Q: The target is a GIY-YIG domain-containing protein from Chloroflexota: MPARGTYLLILRLDRDVVGLPVGKLGALDFPAGYYLYIGSAFGSGGLPARLAYHAKRRKTRRHWHIDYLREHGELEEAWIIACPVRLEHAWVSALSAAPDVQPVAPGFGASDSPCTSHLFFSPVRPSSHTLAETLFQGIEKVSDCITHLSIEVHTFHDRQLTPA

The starting nanobody is: DVQLVESGGGLVQAGGSLRLSCAASGFTGSDSWTYWGRQAPGKGREWVSGIDDDSDDTYYADSVKGRFTISRDNAKNTLYLQMNNLKPEDTALYYCARMEYTGRWELYWGQGTQVTVSS

Folding the sequences together gives this model.
């Protein structure tokens, strides 16, 4: 079975995107900068299939809110934790409390809460060290009796993931 | 085999002091961050104080500022936490943790040392 778990995508917009229709969320504005999107991949194709799907800039059919934004930017990294425990909400909560990013577009990527967003914005590239600290703090709050945690960082090159 | 071993905990009266130690060994990563956390009975983990391995900058949670001091001895690979003016609400299992990059982000923490502050 392919690995399953939780992921975070870093997407860079080099220019403002104004009035982008995002499914039922309507038309939204996205300033240039960095976007962090949190999702999970517990389906039969797991993390590899889901990340390969996001790596494609254009899609015949859009399935998720991120698909509308994805084609307007450069997908730079995927941060991955392969774990049967669902950590998407823990990471959303940790980023919502972090001072260096802001949740944007309420309801984005959130099938279970119209007020919650799984999309975050920073005008500058987030520090890798600070992001790792934030994501680990989110996991620590929901995980007991583990003495070691590991998060993979993968870089996108020419529509393919490579290890960092 | 990486290892973090805490010591120096114990029972102390309110207003008292303790000094905790954390011996680290076996670590090979870069961009490292070492810190103290604590977990009170029936509660989640709380970050307490950290030190950047490269810059020696120190950081503290608001609840301990002015009372706790973090330091380290690089020659001994040991992190310290000096805790003064202890309060009953400081009662917790204190653990050290290390975040580092080894080609992926790793977080390790030790078993902890118990601090109990009686009123």
């Amino acid at each position: 079975m392919p690995a399953r778990g939780t992921y975070l995508l870093i997407l860079r917009l080099d220019r403002d995107v104004v009035g982008l229709p995002v499914g039922k969320l309507g038309a939204l504005d996205f300033p240039a900068g960095y976007y962090l999107y949190i999702g999970s991949a517990f389906g039969s194709g797991g993390l590899p299939a889901r990340l390969a799907y996001h790596a494609k800039r254009r899609k015949t059919r859009r399935h998720w809110h991120i698909d509308y934004l994805r084609e307007h930017g450069e997908l730079e990294e995927a941060w991955i934790i392969a774990c049967p425990v669902r950590l998407e909400h823990a990471w959303v909560s940790a980023l919502s409390a972090a001072p260096d990013v802001q949740p944007v577009a309420p309801g984005f990527g959130a099938s279970d809460s119209p007020c919650t967003s799984h999309l975050f914005f920073s005008p500058v590239r987030p520090s890798s060290h600070t992001l790792a600290e934030t994501l680990f703090q989110g996991i620590e709050k929901v995980s007991d009796c583990i003495t070691h945690l590991s998060i993979e960082v993968h870089t996108f090159h020419d529509r393919q993931l490579t290890p960092a | 085999d990486v290892q973090l071993v805490e010591s120096g905990g114990g029972l102390v009266q309110a207003g008292g002091s303790l000094r905790l130690s954390c011996a680290a060994s076996g670590f090979t990563g870069s961009d490292s961050w070492t810190y103290w956390g604590r977990q009170a009975p029936g509660k989640g983990r709380e970050w307490v104080s950290g030190i950047d391995d490269d810059s020696d900058d120190t950081y503290y949670a608001d609840s301990v500022k002015g009372r706790f001091t973090i330091s380290r001895d690089n020659a001994k690979n040991t992190l310290y936490l000096q805790m003064n003016n202890l309060k009953p609400e400081d009662t917790a299992l204190y653990y050290c943790a290390r975040m580092e990059y080894t080609g992926r982000w790793e977080l390790y923490w030790g078993q902890g040392t118990q601090v109990t502050v009686s009123s």

A: All structures and outcomes here are predictions, and nothing said about binding has been checked by experiment.

Q: Numbering sequentially along each chain, what does the nanobody mutation W105I do?

A: It ranks far worse than the starting design. In CDR3, W105 lies against the target's W79, S128, H129, A132 and F136, hydrogen-bonds to S128 and pairs backbones with I151. With isoleucine there is no reliable predicted placement, perhaps because the smaller side chain cannot cover that broad patch.

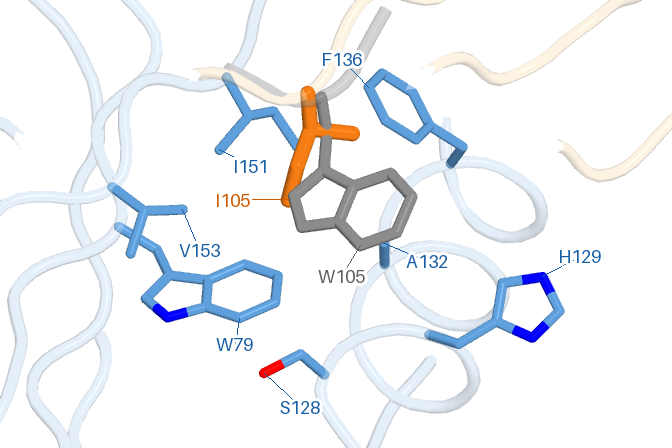
W105I is shown with the old side chain gray, the new one orange and target residues blue, including W79, H129 and F136. These views use one predicted model apiece and draw its polar contacts as dashes; the discussion ignores those that don't recur across predictions.

Q: What about D56S in CDR2?

A: This variant ranks better and becomes the parent for further mutations. Neither residue at 56 keeps contact with the target. Elsewhere, binder Y35 moves its hydrogen bond from target E140 to E133, and binder W47 settles against target Q137, so the benefit may be indirect.

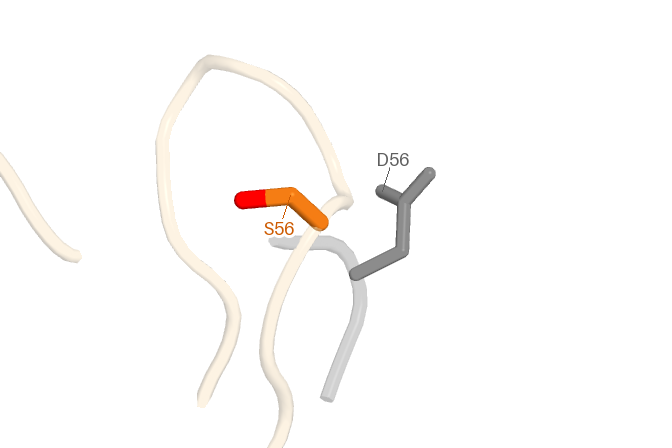
D56S has no target residue near enough to draw.

Q: How do W105Q and Y108Q fare together?

A: They rank far worse, and the complex cannot be modelled with confidence. In the parent, W105 covers its largely nonpolar patch, while Y108 rests against and hydrogen-bonds to target H148. Flexible, polar glutamines probably replace these rings poorly, though their effects cannot be separated.

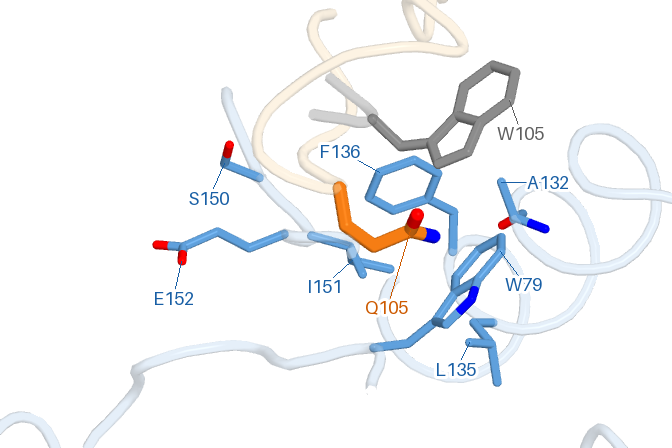
W105Q is overlaid on the parent's pose, near target W79, A132, F136 and I151.

Q: And Y35F in CDR1?

A: It ranks worse. Tyrosine lies against target E133 and hydrogen-bonds to it, whereas phenylalanine only grazes target E140. Hydrogen bonds from binder Q39 to target D144 and binder Y95 to target E140 also disappear. The hydroxyl seems to suit this acidic helix face.

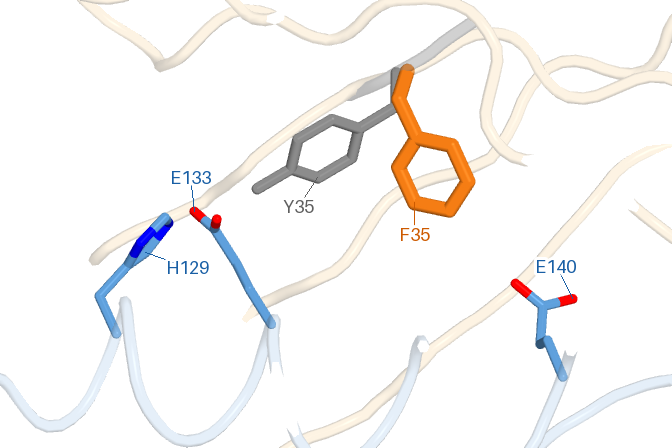
Y35F appears with target H129, E133 and E140.

Q: What happens with W105L plus E106L?

A: The pair ranks far worse, with no dependable docking. Leucine offers less surface than tryptophan, and its side chain cannot make E106's hydrogen bonds to target H148 and S150. Either loss could contribute.

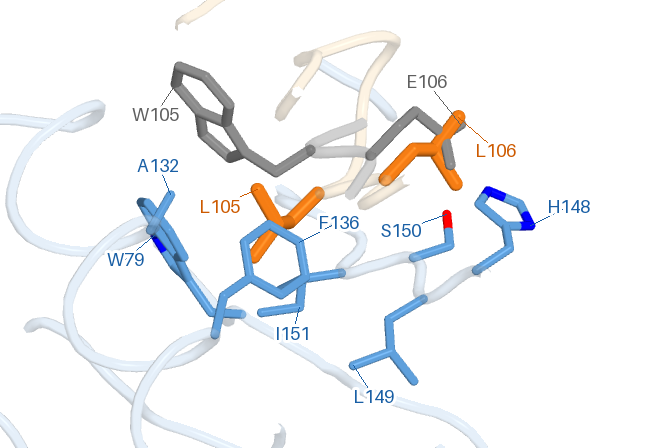
W105L and E106L are overlaid on the parent's pose, beside target W79, F136, H148 and S150.

Q: How does D31F compare with the parent?

A: It ranks far worse. Both side chains at this CDR1 position only brush target H129, so the contacts do not explain the drop.

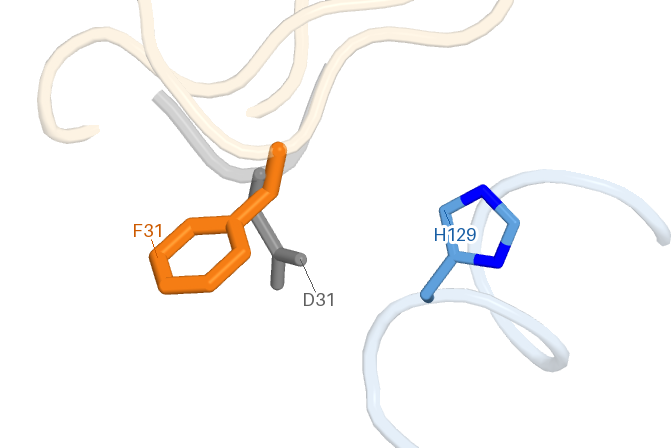
D31F is shown with target H129.

Q: What about D52S?

A: This one ranks better and joins D56S in the new parent. Position 52, in CDR2, has no lasting target contact before or after. Binder R45 gains a hydrogen bond to the backbone of target I146, while binder Y95 and W105 lose theirs to target E140 and S128, and binder W109 leaves I146. These mixed shifts offer no clear cause.

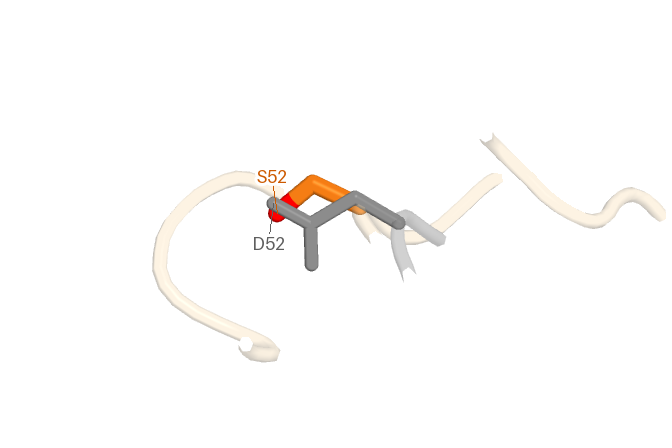
D52S is shown with no target residue in drawing range.

Q: Where does Y35G with R104L land?

A: It ranks far worse. Glycine gives up the tyrosine's packing and hydrogen bond with target E133. In CDR3, leucine trades the arginine's salt bridge to target E152 for contact with target S150. Losing partners for both glutamates may hurt, but neither mutation can be blamed alone.

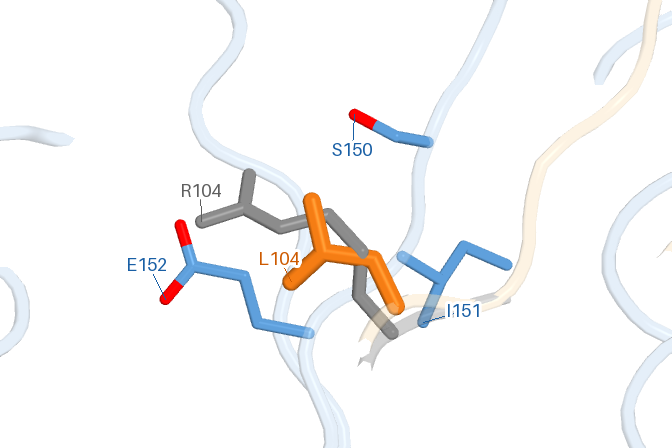
R104L appears beside target S150, I151 and E152.

Q: And G103A?

A: The variant ranks worse. This CDR3 glycine just skims target V153, and alanine holds no consistent contact. The loop may need glycine's backbone freedom, although the contacts cannot establish that.

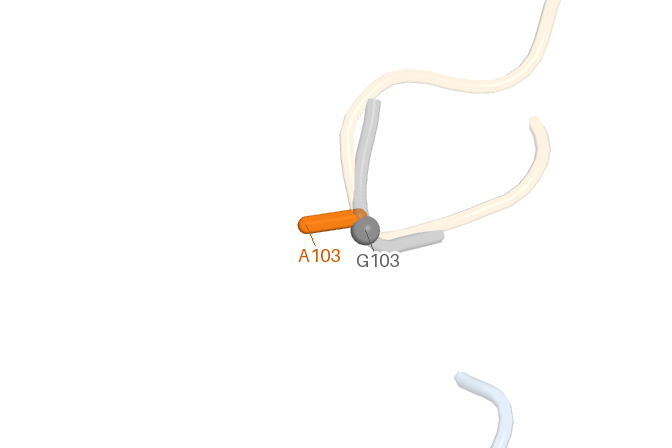
G103A has no target residue close enough to show.

Q: What does D31N do?

A: It ranks about the same, so the parent keeps D31. Asparagine, like aspartate, only grazes target H129, and binder W33 gains a hydrogen bond to that histidine. Taken with D31F, this suggests that small size or polarity matters more here than charge.

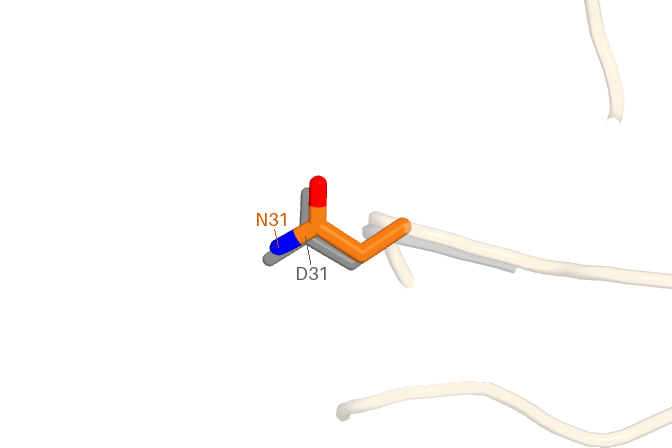
D31N is drawn with target H129.

Q: How about M99Q with W105V?

A: Together they rank far worse, leaving the binder's placement uncertain. In the parent, M99 of CDR3 sits against target H129, A132, E133 and F136, sharing much of that surface with W105. A polar glutamine and a small valine probably leave it poorly covered, but their shares of the effect are unknown.

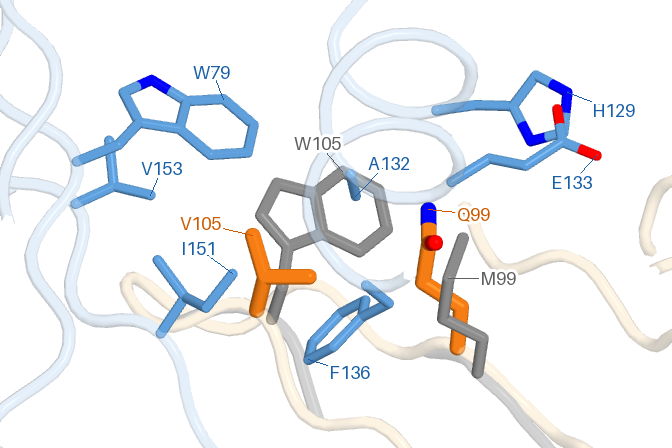
W105V and M99Q appear with target residues including W79, H129, A132, E133 and F136.

Q: What comes of combining W105I and E106D?

A: This variant ranks far worse. Isoleucine keeps the backbone pairing with target I151 and touches W79, A132, F136 and V153, but misses S128 and H129. Aspartate hydrogen-bonds to target S150 but not H148. Since W105I alone ranks far worse in the starting design, it is the likelier cause.

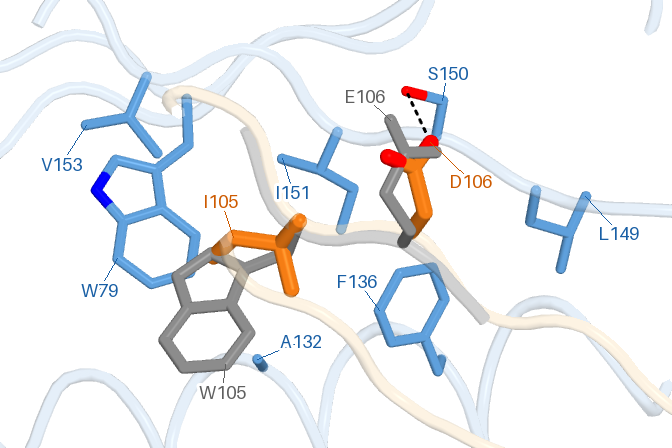
W105I and E106D are shown near target W79, A132, F136 and S150.

Q: And W105Y?

A: It ranks far worse too. Tyrosine retains most of tryptophan's contacts and adds target V153, but loses target H129. Binder R45, Y108 and W109 also lose hydrogen bonds to the target. An aromatic ring alone appears insufficient, and the larger indole may help seat the surrounding interface.

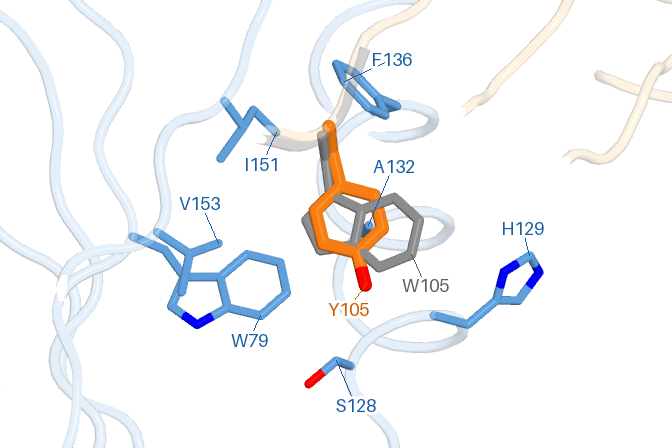
W105Y is drawn with target residues including W79, S128, H129 and F136.

Q: How does D31R with R104H do?

A: It ranks worse than the parent. Arginine at 31 loses the faint touch on target H129, while histidine at 104 stays against target E152 without the salt bridge. Other contacts come and go, so that bridge is only one possible explanation.

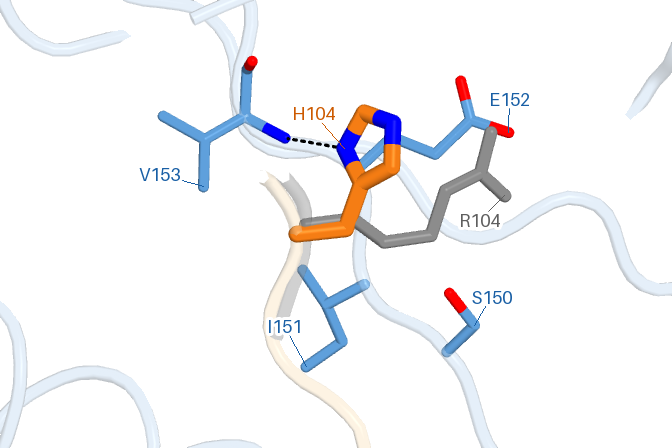
R104H appears with target S150, I151, E152 and V153.

Q: What about D54S?

A: The ranking is essentially unchanged, and the parent stays. Neither residue at this CDR2 position has a stable target contact. Replacing aspartate with serine in this loop is evidently not always a predicted gain.

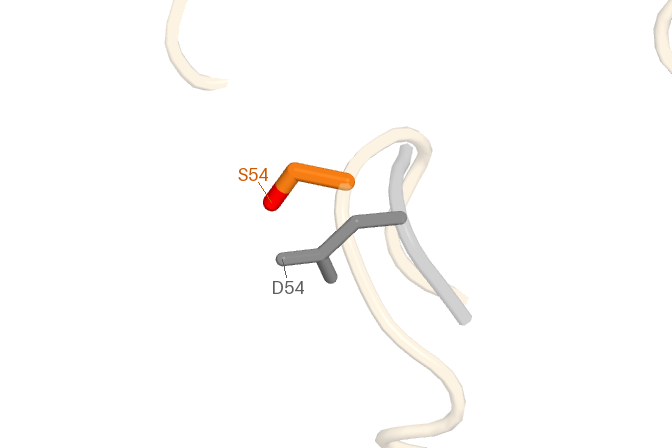
D54S has no target residue near enough to include.

Q: And T34D with E106D?

A: The pair ranks better, and both are kept. Position 34 in CDR1 makes no steady contact either way, while the shorter D106 preserves the hydrogen bonds to target H148 and S150. Binder W33 and W105 gain hydrogen bonds to target H129 and S128, respectively. Binder R104 loses its salt bridge to target E152, suggesting that it is dispensable here. Neither mutation can take sole credit.

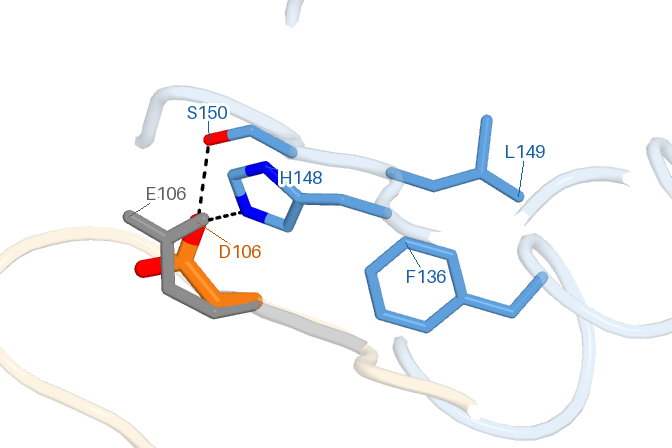
E106D is shown with target F136, H148, L149 and S150.

Q: Which design is best overall?

A: The one carrying T34D, D52S, D56S and E106D ranks far better than the start and has a confidently predicted interface: DVQLVESGGGLVQAGGSLRLSCAASGFTGSDSWDYWGRQAPGKGREWVSGISDDSSDTYYADSVKGRFTISRDNAKNTLYLQMNNLKPEDTALYYCARMEYTGRWDLYWGQGTQVTVSS

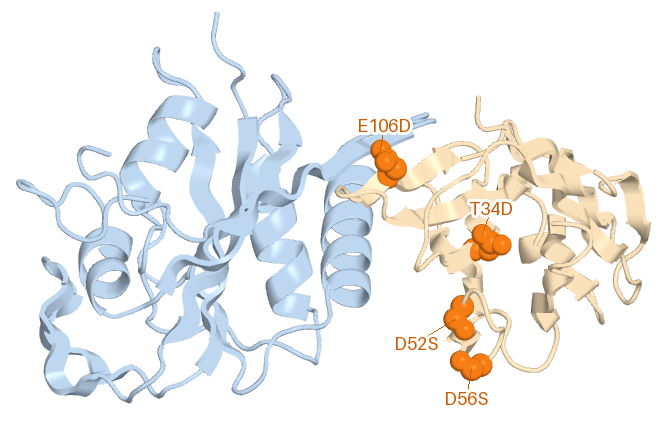
The final complex shows the target pale blue, the binder pale orange and the mutated side chains as orange spheres.

Q: What does this target want from a binder?

A: The predictions favor backbone pairing along the target's T147, L149 and I151, supplied by binder W109, L107 and W105. They also favor nonpolar cover around target A132 and F136, from binder M99, L107 and especially tryptophan at 105.

Around that core, the preferred binder has tyrosine at 35 to hydrogen-bond with target E133, and an acidic residue at 106 for target H148 and S150. In the final model, binder W33 engages target H129, while framework R45, W47 and W109 meet target E140. Serines at binder 52 and 56 are favored despite making no steady contact.

On the binder, the predictions argue against replacing W105, removing the Y35 hydroxyl, or placing alanine at 103 or phenylalanine at 31. Replacing R104 also looks risky, though that evidence comes only from paired mutations.